# Variants of a minibinder against a DUF4258 domain-containing protein

The starting design was a 94-residue minibinder that lay with its fourth helix across several strands of the target, a DUF4258 domain-containing protein from Burkholderiales.

Starting design: QNEEDLSLDEAKRRALAFAQEEAGKDPNNPVLGELVGRFREAVRVGPKYDISKVRKYIQANKDKLKPKTVKRLEHAIIRVQAVKFDKKAKEYDQ

Target: MPRKPTKNQWETLIRHLSVESGSVFFTRHALARMRERQITRLQVLEVLQRGVIRREPEPDIKTGHTLCRMERAITGRNIGVVLALEDASAGAGIVVTALLIGE

Backbone model:
């Protein structure tokens, strides 16, 4: 058994959560960033559903969650979504921010 | 700050109230009794309480709980966690 989840295991979990009703929660901060950057909820879900992780997920020591950034190019913009997951078997994820990568 | 503290406290109190309601309906279920105790402690201790341990306890005992009860309790925990992330939101952007 792997002792540490792989990039692919995190991606698989995130894709699963993105299609389950009620499994993706948004912080007020993430909603504010989405409004500022004109990123829709549907685009966030598409990034979580079809995107990839390009940098190693990082543990957030203060919360104990793992922060995963999913990335996907949509309509000429590279959108990143940072999702907090309690572990690789989490039943829900928290979108903590959304950003435009490479701008 | 006042509003953020009340939101976190309110989220925890809603989780406690739901657990208490479920325990009242099934008073011989020791898992529900333990959950009431854990949510009560989460309210009492405040931000230092590790709410993730309550989620782990729920997962370890989910076969002793109704599926709807598990989902609603986990939702309540996730709302507490989301409020905590908002208190530190700048750290995730900058």
């Amino acid at each position: 058994m792997p002792r540490k989840p792989t990039k692919n295991q995190w991606e698989t979990l995130i894709r699963h959560l993105s299609v389950e009703s009620g499994s993706v929660f948004f912080t007020r901060h993430a909603l504010a960033r989405m409004r500022e950057r004109q990123i829709t909820r549907l685009q966030v879900l598409e990034v979580l559903q079809r995107g990839v992780i390009r940098r190693e997920p990082e543990p957030d020591i203060k919360t104990g969650h793992t922060l995963c950034r999913m990335e996907r190019a949509i309509t000429g913009r590279n959108i990143g979504v940072v999702l907090a997951l309690e572990d690789a078997s989490a039943g829900a994820g928290i979108v903590v921010t959304a950003l435009l990568i490479g701008e | 700050q006042n509003e953020e503290d009340l939101s976190l406290d309110e989220a925890k109190r809603r989780a406690l109230a739901f657990a208490q309601e479920e325990a009242g309906k099934d008073p011989n279920n020791p898992v529900l009794g333990e959950l009431v105790g854990r949510f009560r402690e989460a309210v009492r201790v405040g931000p230092k309480y590790d709410i993730s341990k309550v989620r782990k306890y729920i997962q370890a005992n989910k076969d002793k709980l109704k599926p709807k009860t598990v989902k609603r309790l986990e939702h309540a925990i996730i709302r507490v966690q989301a409020v905590k992330f908002d208190k530190k939101a700048k750290e995730y952007d900058q």

Along helix 4, binder His75, Ile78, Ala82, Phe85 and Tyr92 covered a largely nonpolar surface that included target Phe25, Leu67, Ile94 and Val96. Binder Asp86 and Asp93 made polar contacts with the target helix bearing Arg28, His29 and Arg33. From helix 3, binder Ser52 and Arg55 reached the target loop containing Glu86 and Asp87. All structures and binding effects here were computed, not measured, and may be mistaken.

Each mutant was compared with the parent sequence, meaning the best design at that point.

1. For this binder, Glu4Ile was predicted to be binding-neutral. Glu4, in a loop near the binder's N terminus, had only grazed target Arg28, and isoleucine made no lasting contact. The negative charge apparently contributed little, and the parent sequence was kept.

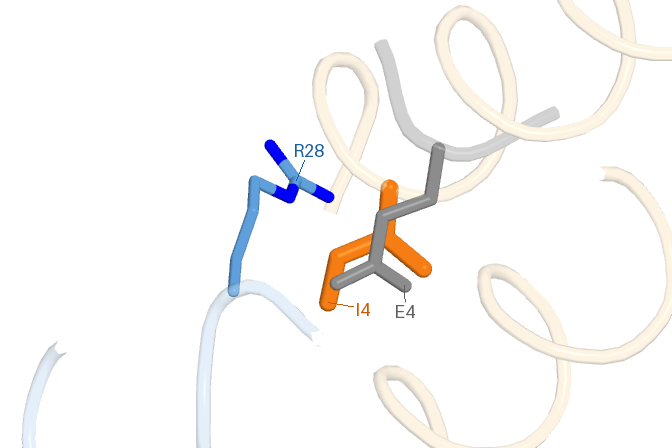
Glu4Ile beside target Arg28, with the old side chain in gray, the new one in orange and the target residue in blue. Throughout, dashed lines are the polar contacts of just the one model drawn; the text follows the consensus of the predictions, so the two can differ.

2. The Ala89Gln mutant was no different from the parent sequence in modelled binding. Ala89, on helix 4, had rested against target His29. Glutamine kept that contact, reached target Val96 and hydrogen-bonded to its backbone, but binder Asp93 lost its hydrogen bond to target His29. Gain and loss may have cancelled, and alanine stayed.

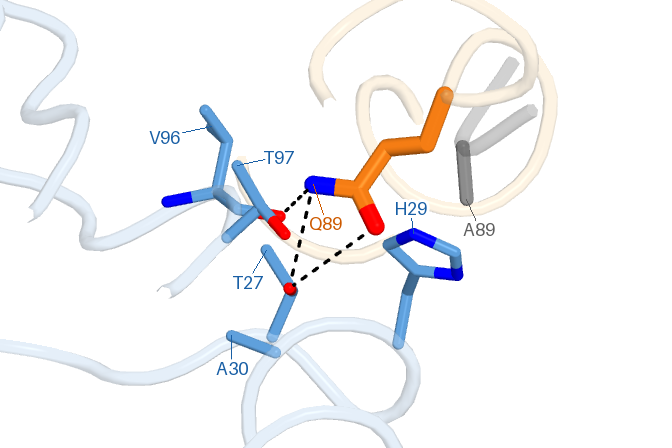
Ala89Gln with target His29, Val96 and nearby residues.

3. With Arg55Asn, computed affinity for the target was similar to that of the parent sequence. On helix 3, arginine had formed salt bridges with target Glu86 and Asp87, whereas the shorter, neutral asparagine only hydrogen-bonded to Glu86. A salt bridge that appeared between binder Asp5 and target Arg28 may have compensated. The change was not kept.

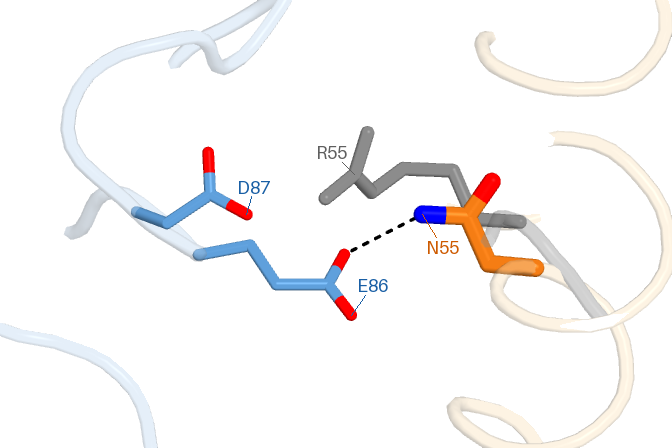
Arg55Asn with target Glu86 and Asp87.

4. Phe85Thr rendered the binder less potent in predicted binding. From the middle of helix 4, phenylalanine had packed against target Thr63, His65, Ala84, Ile94 and Val96. The mutant could not be placed reliably on the target, so its contacts were unknown. Threonine, being small and partly polar, probably could not cover this patch. The parent sequence stood.

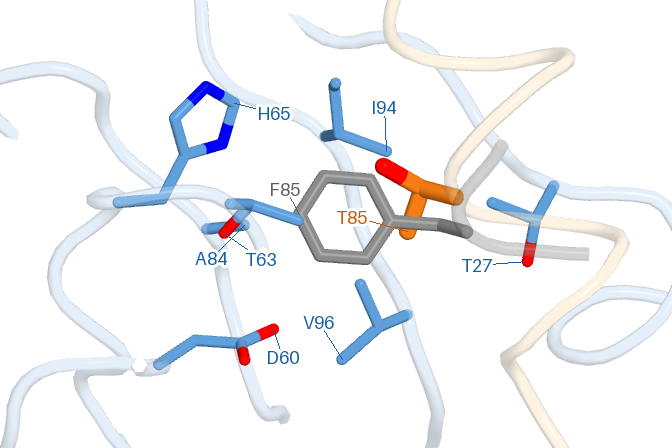
Phe85Thr at the target patch that includes Thr63, His65, Ala84, Ile94 and Val96.

5. For this binder, Phe85Leu was predicted to help binding. Leucine touched the same target residues as phenylalanine, suggesting that a somewhat smaller, more flexible hydrophobic side chain fitted them better than a flat ring. Nearby, binder Lys84 came against target Thr63, and binder Lys88 gained a salt bridge to target Asp60. The binder also gave up polar links, from Ser52 to target Glu86, from Arg55 to target Asp87 and from Asp86 to the backbone of target Arg28. This mutant became the parent sequence.

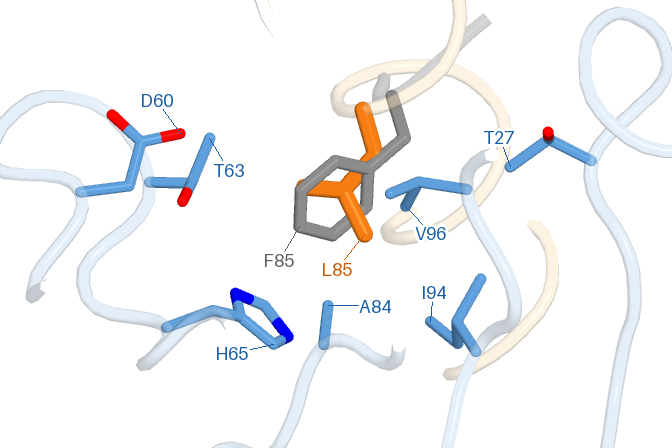
Phe85Leu among target residues including Asp60, Thr63, His65, Ile94 and Val96.

6. The Ile78Leu mutant was expected to bind about as well as the parent sequence. At this helix 4 position, both isomers lay against target Phe25, Ala92 and Ile94, so the branching of the side chain seemed unimportant. Binder Asp5 and Asp86 gained contacts with target Arg28 and binder Lys84 left target Thr63, with no evident net effect. The change was set aside.

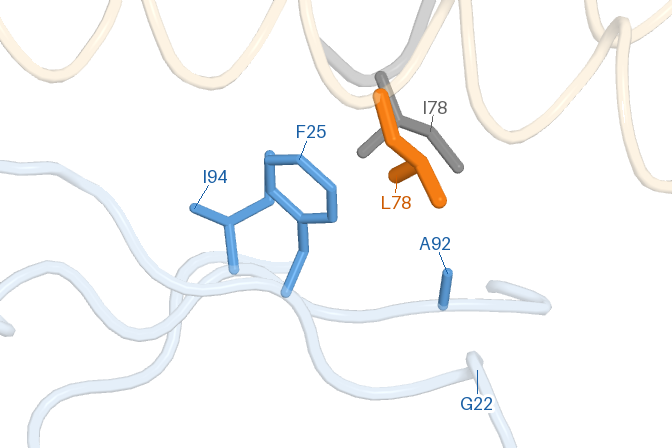
Ile78Leu with target Gly22, Phe25, Ala92 and Ile94.

7. Tyr92Ile gave a predicted affinity close to that of the parent sequence. Near the end of helix 4, tyrosine had hydrogen-bonded to target Asp60 and covered target Leu67 and Val96. Isoleucine lost the hydrogen bond but still found nonpolar partners in target Leu67 and Val82. Among other shifts, binder Lys88 settled against target Asp60 and binder Ala89 against target Val96, perhaps replacing some of what the ring had supplied. Tyrosine was retained.

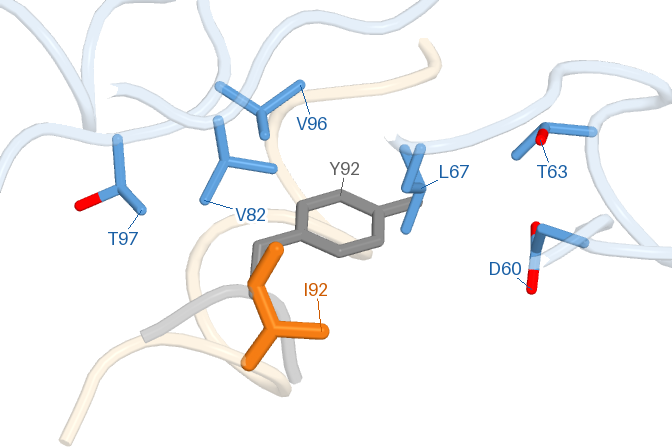
Tyr92Ile with target Asp60, Leu67, Val82, Val96 and their neighbors.

8. Leu6Gly left the binder neither more nor less potent in computed binding. Leu6, in the N-terminal loop, had scarcely reached target Arg28, and glycine held no stable contact. Removing the side chain thus took little from the interface, and the parent sequence was unchanged.

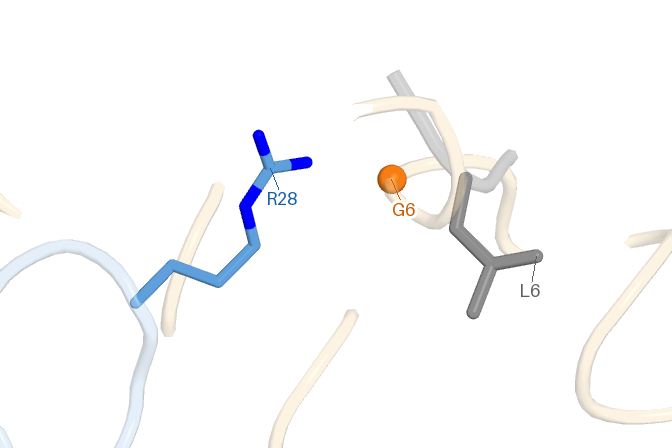
Leu6Gly near target Arg28.

9. For this binder, Ile78Ala improved predicted binding. Alanine still met target Phe25 but no longer reached target Ala92 or Ile94. Binder Ser52 regained its hydrogen bond to target Glu86, binder Arg55 moved its salt bridge from target Glu86 to Asp87, and binder Lys71 came against target Glu20. Binder Lys84 and Leu85 lost touch with target Thr63 and Ala84, respectively. Since isoleucine and leucine had performed alike, less bulk may have let helix 4 settle more favorably. The change was carried forward with Leu85.

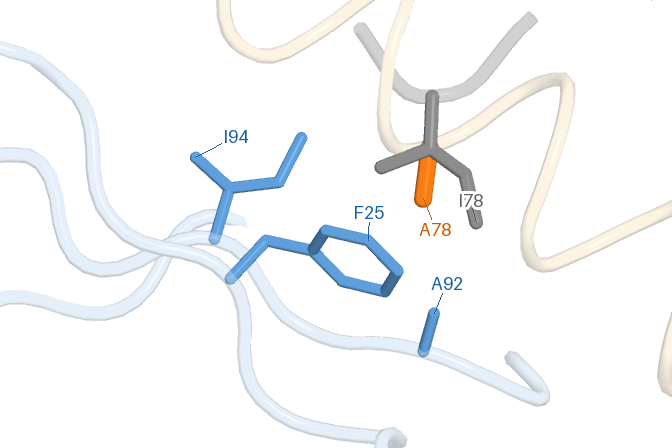
Ile78Ala with target Phe25, Ala92 and Ile94.

10. The Lys68Ser mutant matched the parent sequence in modelled binding. Position 68 lay early in helix 4, where neither lysine nor serine engaged the target consistently. That probably explained why length and charge made no difference, and lysine remained.

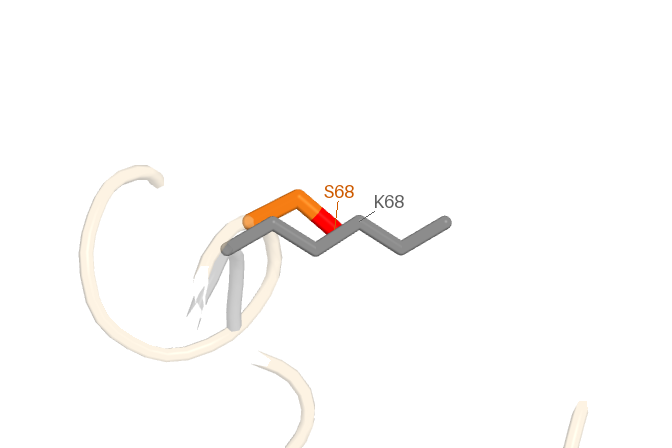
Lys68Ser, with no target residue close enough to be drawn.

11. With Lys90Pro, computed affinity was higher than that of the parent sequence. Lysine had only brushed target His29, while proline packed against it. The compact ring may have offered the histidine a better surface than a long, mobile, charged chain. Proline usually strains a helix, however, and this one sat late in helix 4, so the contact may not be the whole explanation. Pro90 joined Ala78 and Leu85 in the parent sequence.

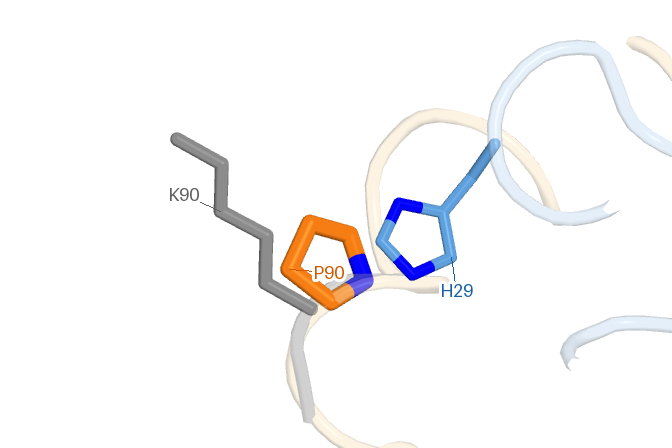
Lys90Pro beside target His29.

12. Glu4Arg made the binder neither stronger nor weaker in predicted binding. In the current parent sequence, Glu4 hydrogen-bonded through its backbone to target Arg28 and leaned on target Leu31. Arginine kept only a glancing contact with Arg28, which suggested that these loop interactions were worth little. The change was not adopted.

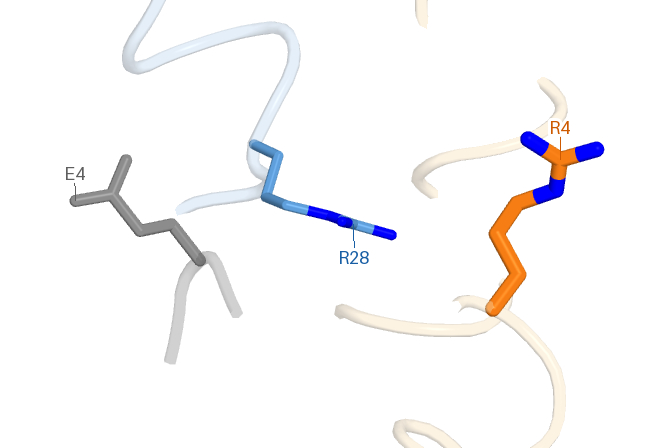
Glu4Arg near target Arg28, with the old binder laid onto the new pose.

13. For this binder, Leu6Tyr was computed to be binding-neutral. Neither leucine nor the larger aromatic side chain found a steady partner on the target. A salt bridge formed between binder Glu3 and target Arg28 without apparent benefit, and the parent sequence stayed as it was.

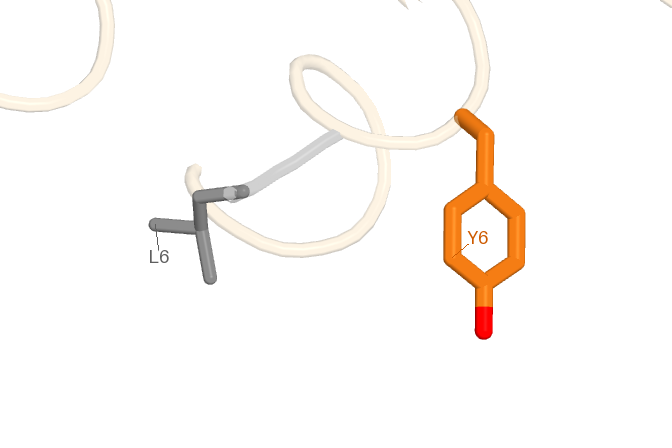
Leu6Tyr, with the old binder laid onto the new pose and no target residue near enough to show.

14. The His75Glu mutant was a weaker predicted binder than the parent sequence. On helix 4, histidine had nestled against target Gly22, Ser23 and Phe25, hydrogen-bonding to Ser23 and to the backbone of target Gly22 and Gly91. Glutamate kept only the Phe25 contact, and binder Lys71 stopped packing against target Glu20. A carboxylate cannot donate hydrogen bonds as histidine can, which plausibly undid this network. Histidine was kept.

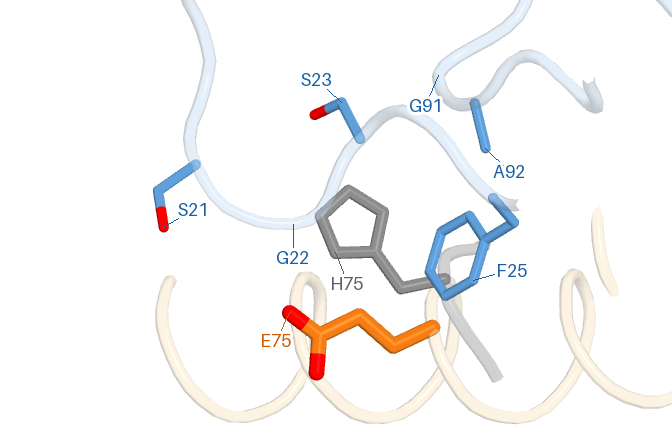
His75Glu among target residues including Gly22, Ser23, Phe25 and Gly91.

15. Glu4Gln gave a modelled affinity similar to that of the parent sequence. Glutamine, close to glutamate in shape, preserved both the backbone hydrogen bond to target Arg28 and the packing against target Leu31. Neither interaction called for a charged side chain. Glu4 stayed in place.

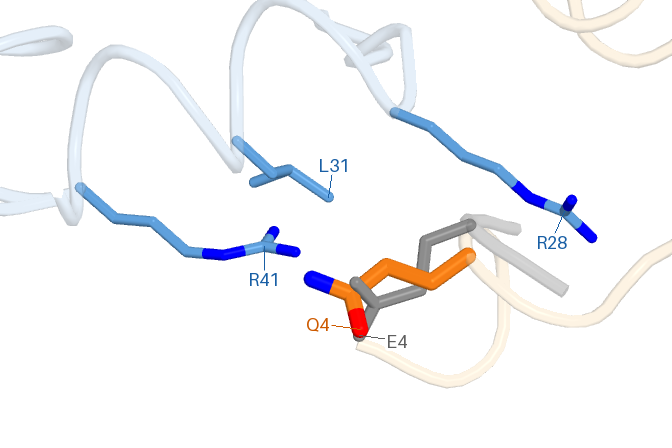
Glu4Gln with target Arg28, Leu31 and Arg41.

16. Asp5Lys left the binder's expected binding strength about the same. Both side chains at this loop position merely skirted target Arg28. Reversing a charge beside an arginine could be costly in a tight pair, but this contact was probably too loose to matter. The change was dropped.

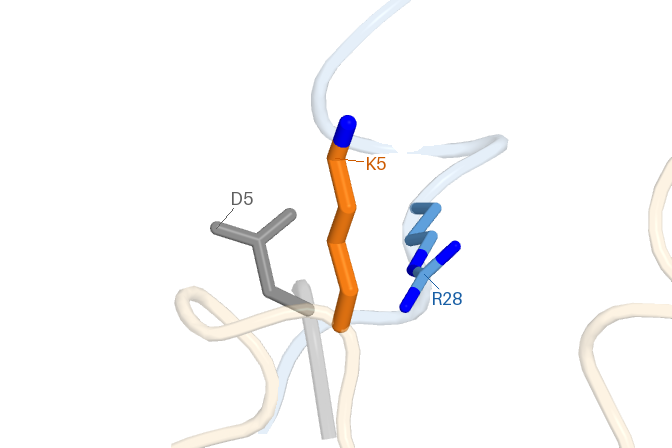
Asp5Lys near target Arg28.

17. For this binder, Tyr92His was predicted to hinder binding. Histidine lay against target Leu67, Val82 and Val96 but made no hydrogen bond to target Asp60, and binder Asp93 no longer packed against target His29. Isoleucine had lost the same hydrogen bond without penalty in an earlier parent sequence, so the likelier cause was a more polar ring on a nonpolar patch. Tyrosine remained.

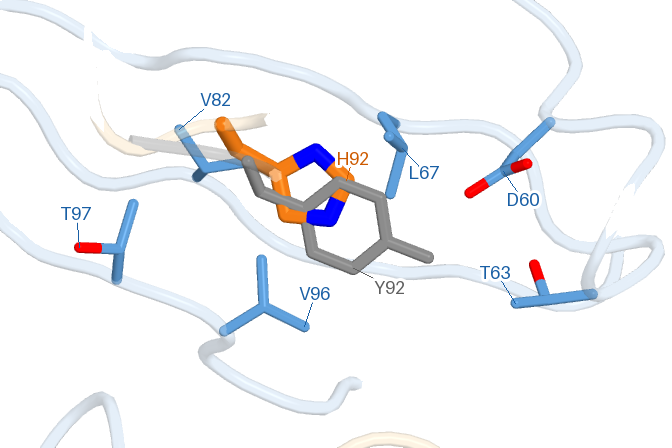
Tyr92His among target residues including Asp60, Leu67, Val82 and Val96.

18. The Arg55Lys mutant was computed to bind more weakly than the parent sequence. Arginine had rested on target Glu86 while forming a salt bridge with target Asp87; lysine both rested on and paired with Glu86. Binder Ser52 lost its hydrogen bond to that glutamate, and binder Gln81 lost its packing against target His65. Neutral asparagine had been tolerated in the starting design, so the cost may have come from disturbing these neighbors more than from losing a particular salt bridge. The change was not kept.

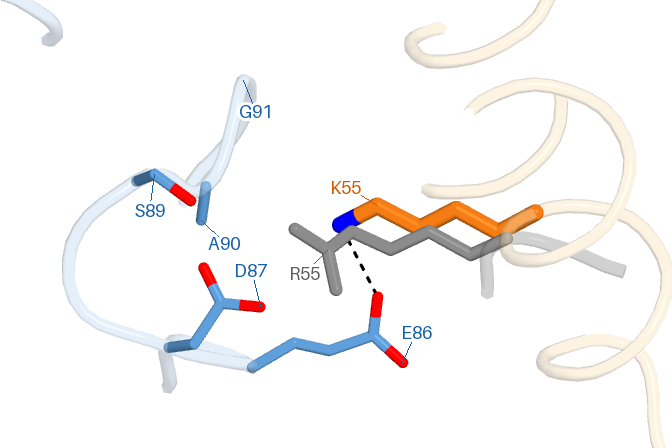
Arg55Lys with target Glu86, Asp87 and nearby loop residues.

The best design overall combined Ile78Ala, Phe85Leu and Lys90Pro. It was predicted to bind far better than the starting design, and its interface was modelled with confidence.

Final design: QNEEDLSLDEAKRRALAFAQEEAGKDPNNPVLGELVGRFREAVRVGPKYDISKVRKYIQANKDKLKPKTVKRLEHAIARVQAVKLDKKAPEYDQ

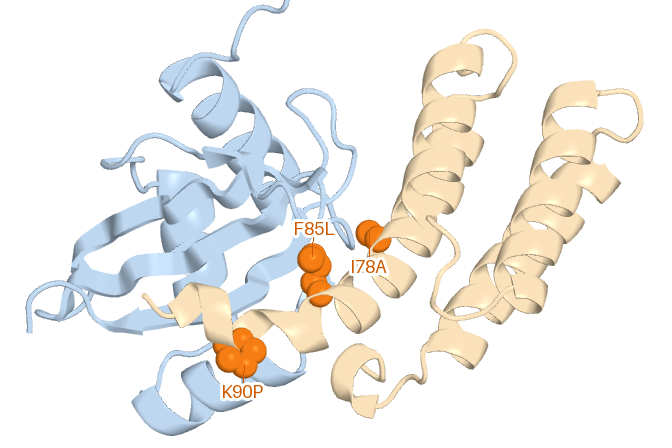
The final complex, with the target in pale blue, the binder in pale orange and the side chains from Ile78Ala, Phe85Leu and Lys90Pro as orange spheres.

Against this target, the predictions favored a helix laid across the strands, with nonpolar side chains sized to each site. Binder position 85 needed enough hydrophobic bulk to cover the patch around target Ile94 and Val96, where leucine did better than phenylalanine and threonine did worse. Position 78, facing target Phe25, did best with alanine, and position 90 preferred proline to lysine beside target His29. Position 92 accepted tyrosine or isoleucine against target Leu67, which pointed to a need for nonpolar surface.

Around that core, the predictions favored keeping binder His75 for its hydrogen bonds to the target's loops, and Arg55 over lysine beside target Glu86 and Asp87. Binder Gln81, Asp86 and Asp93 also made polar contacts in the final model, although they were never varied. Changes at binder positions 4, 5, 6 and 68 made little predicted difference. The choices to avoid were a small polar residue at 85, glutamate at 75, histidine at 92 and lysine at 55.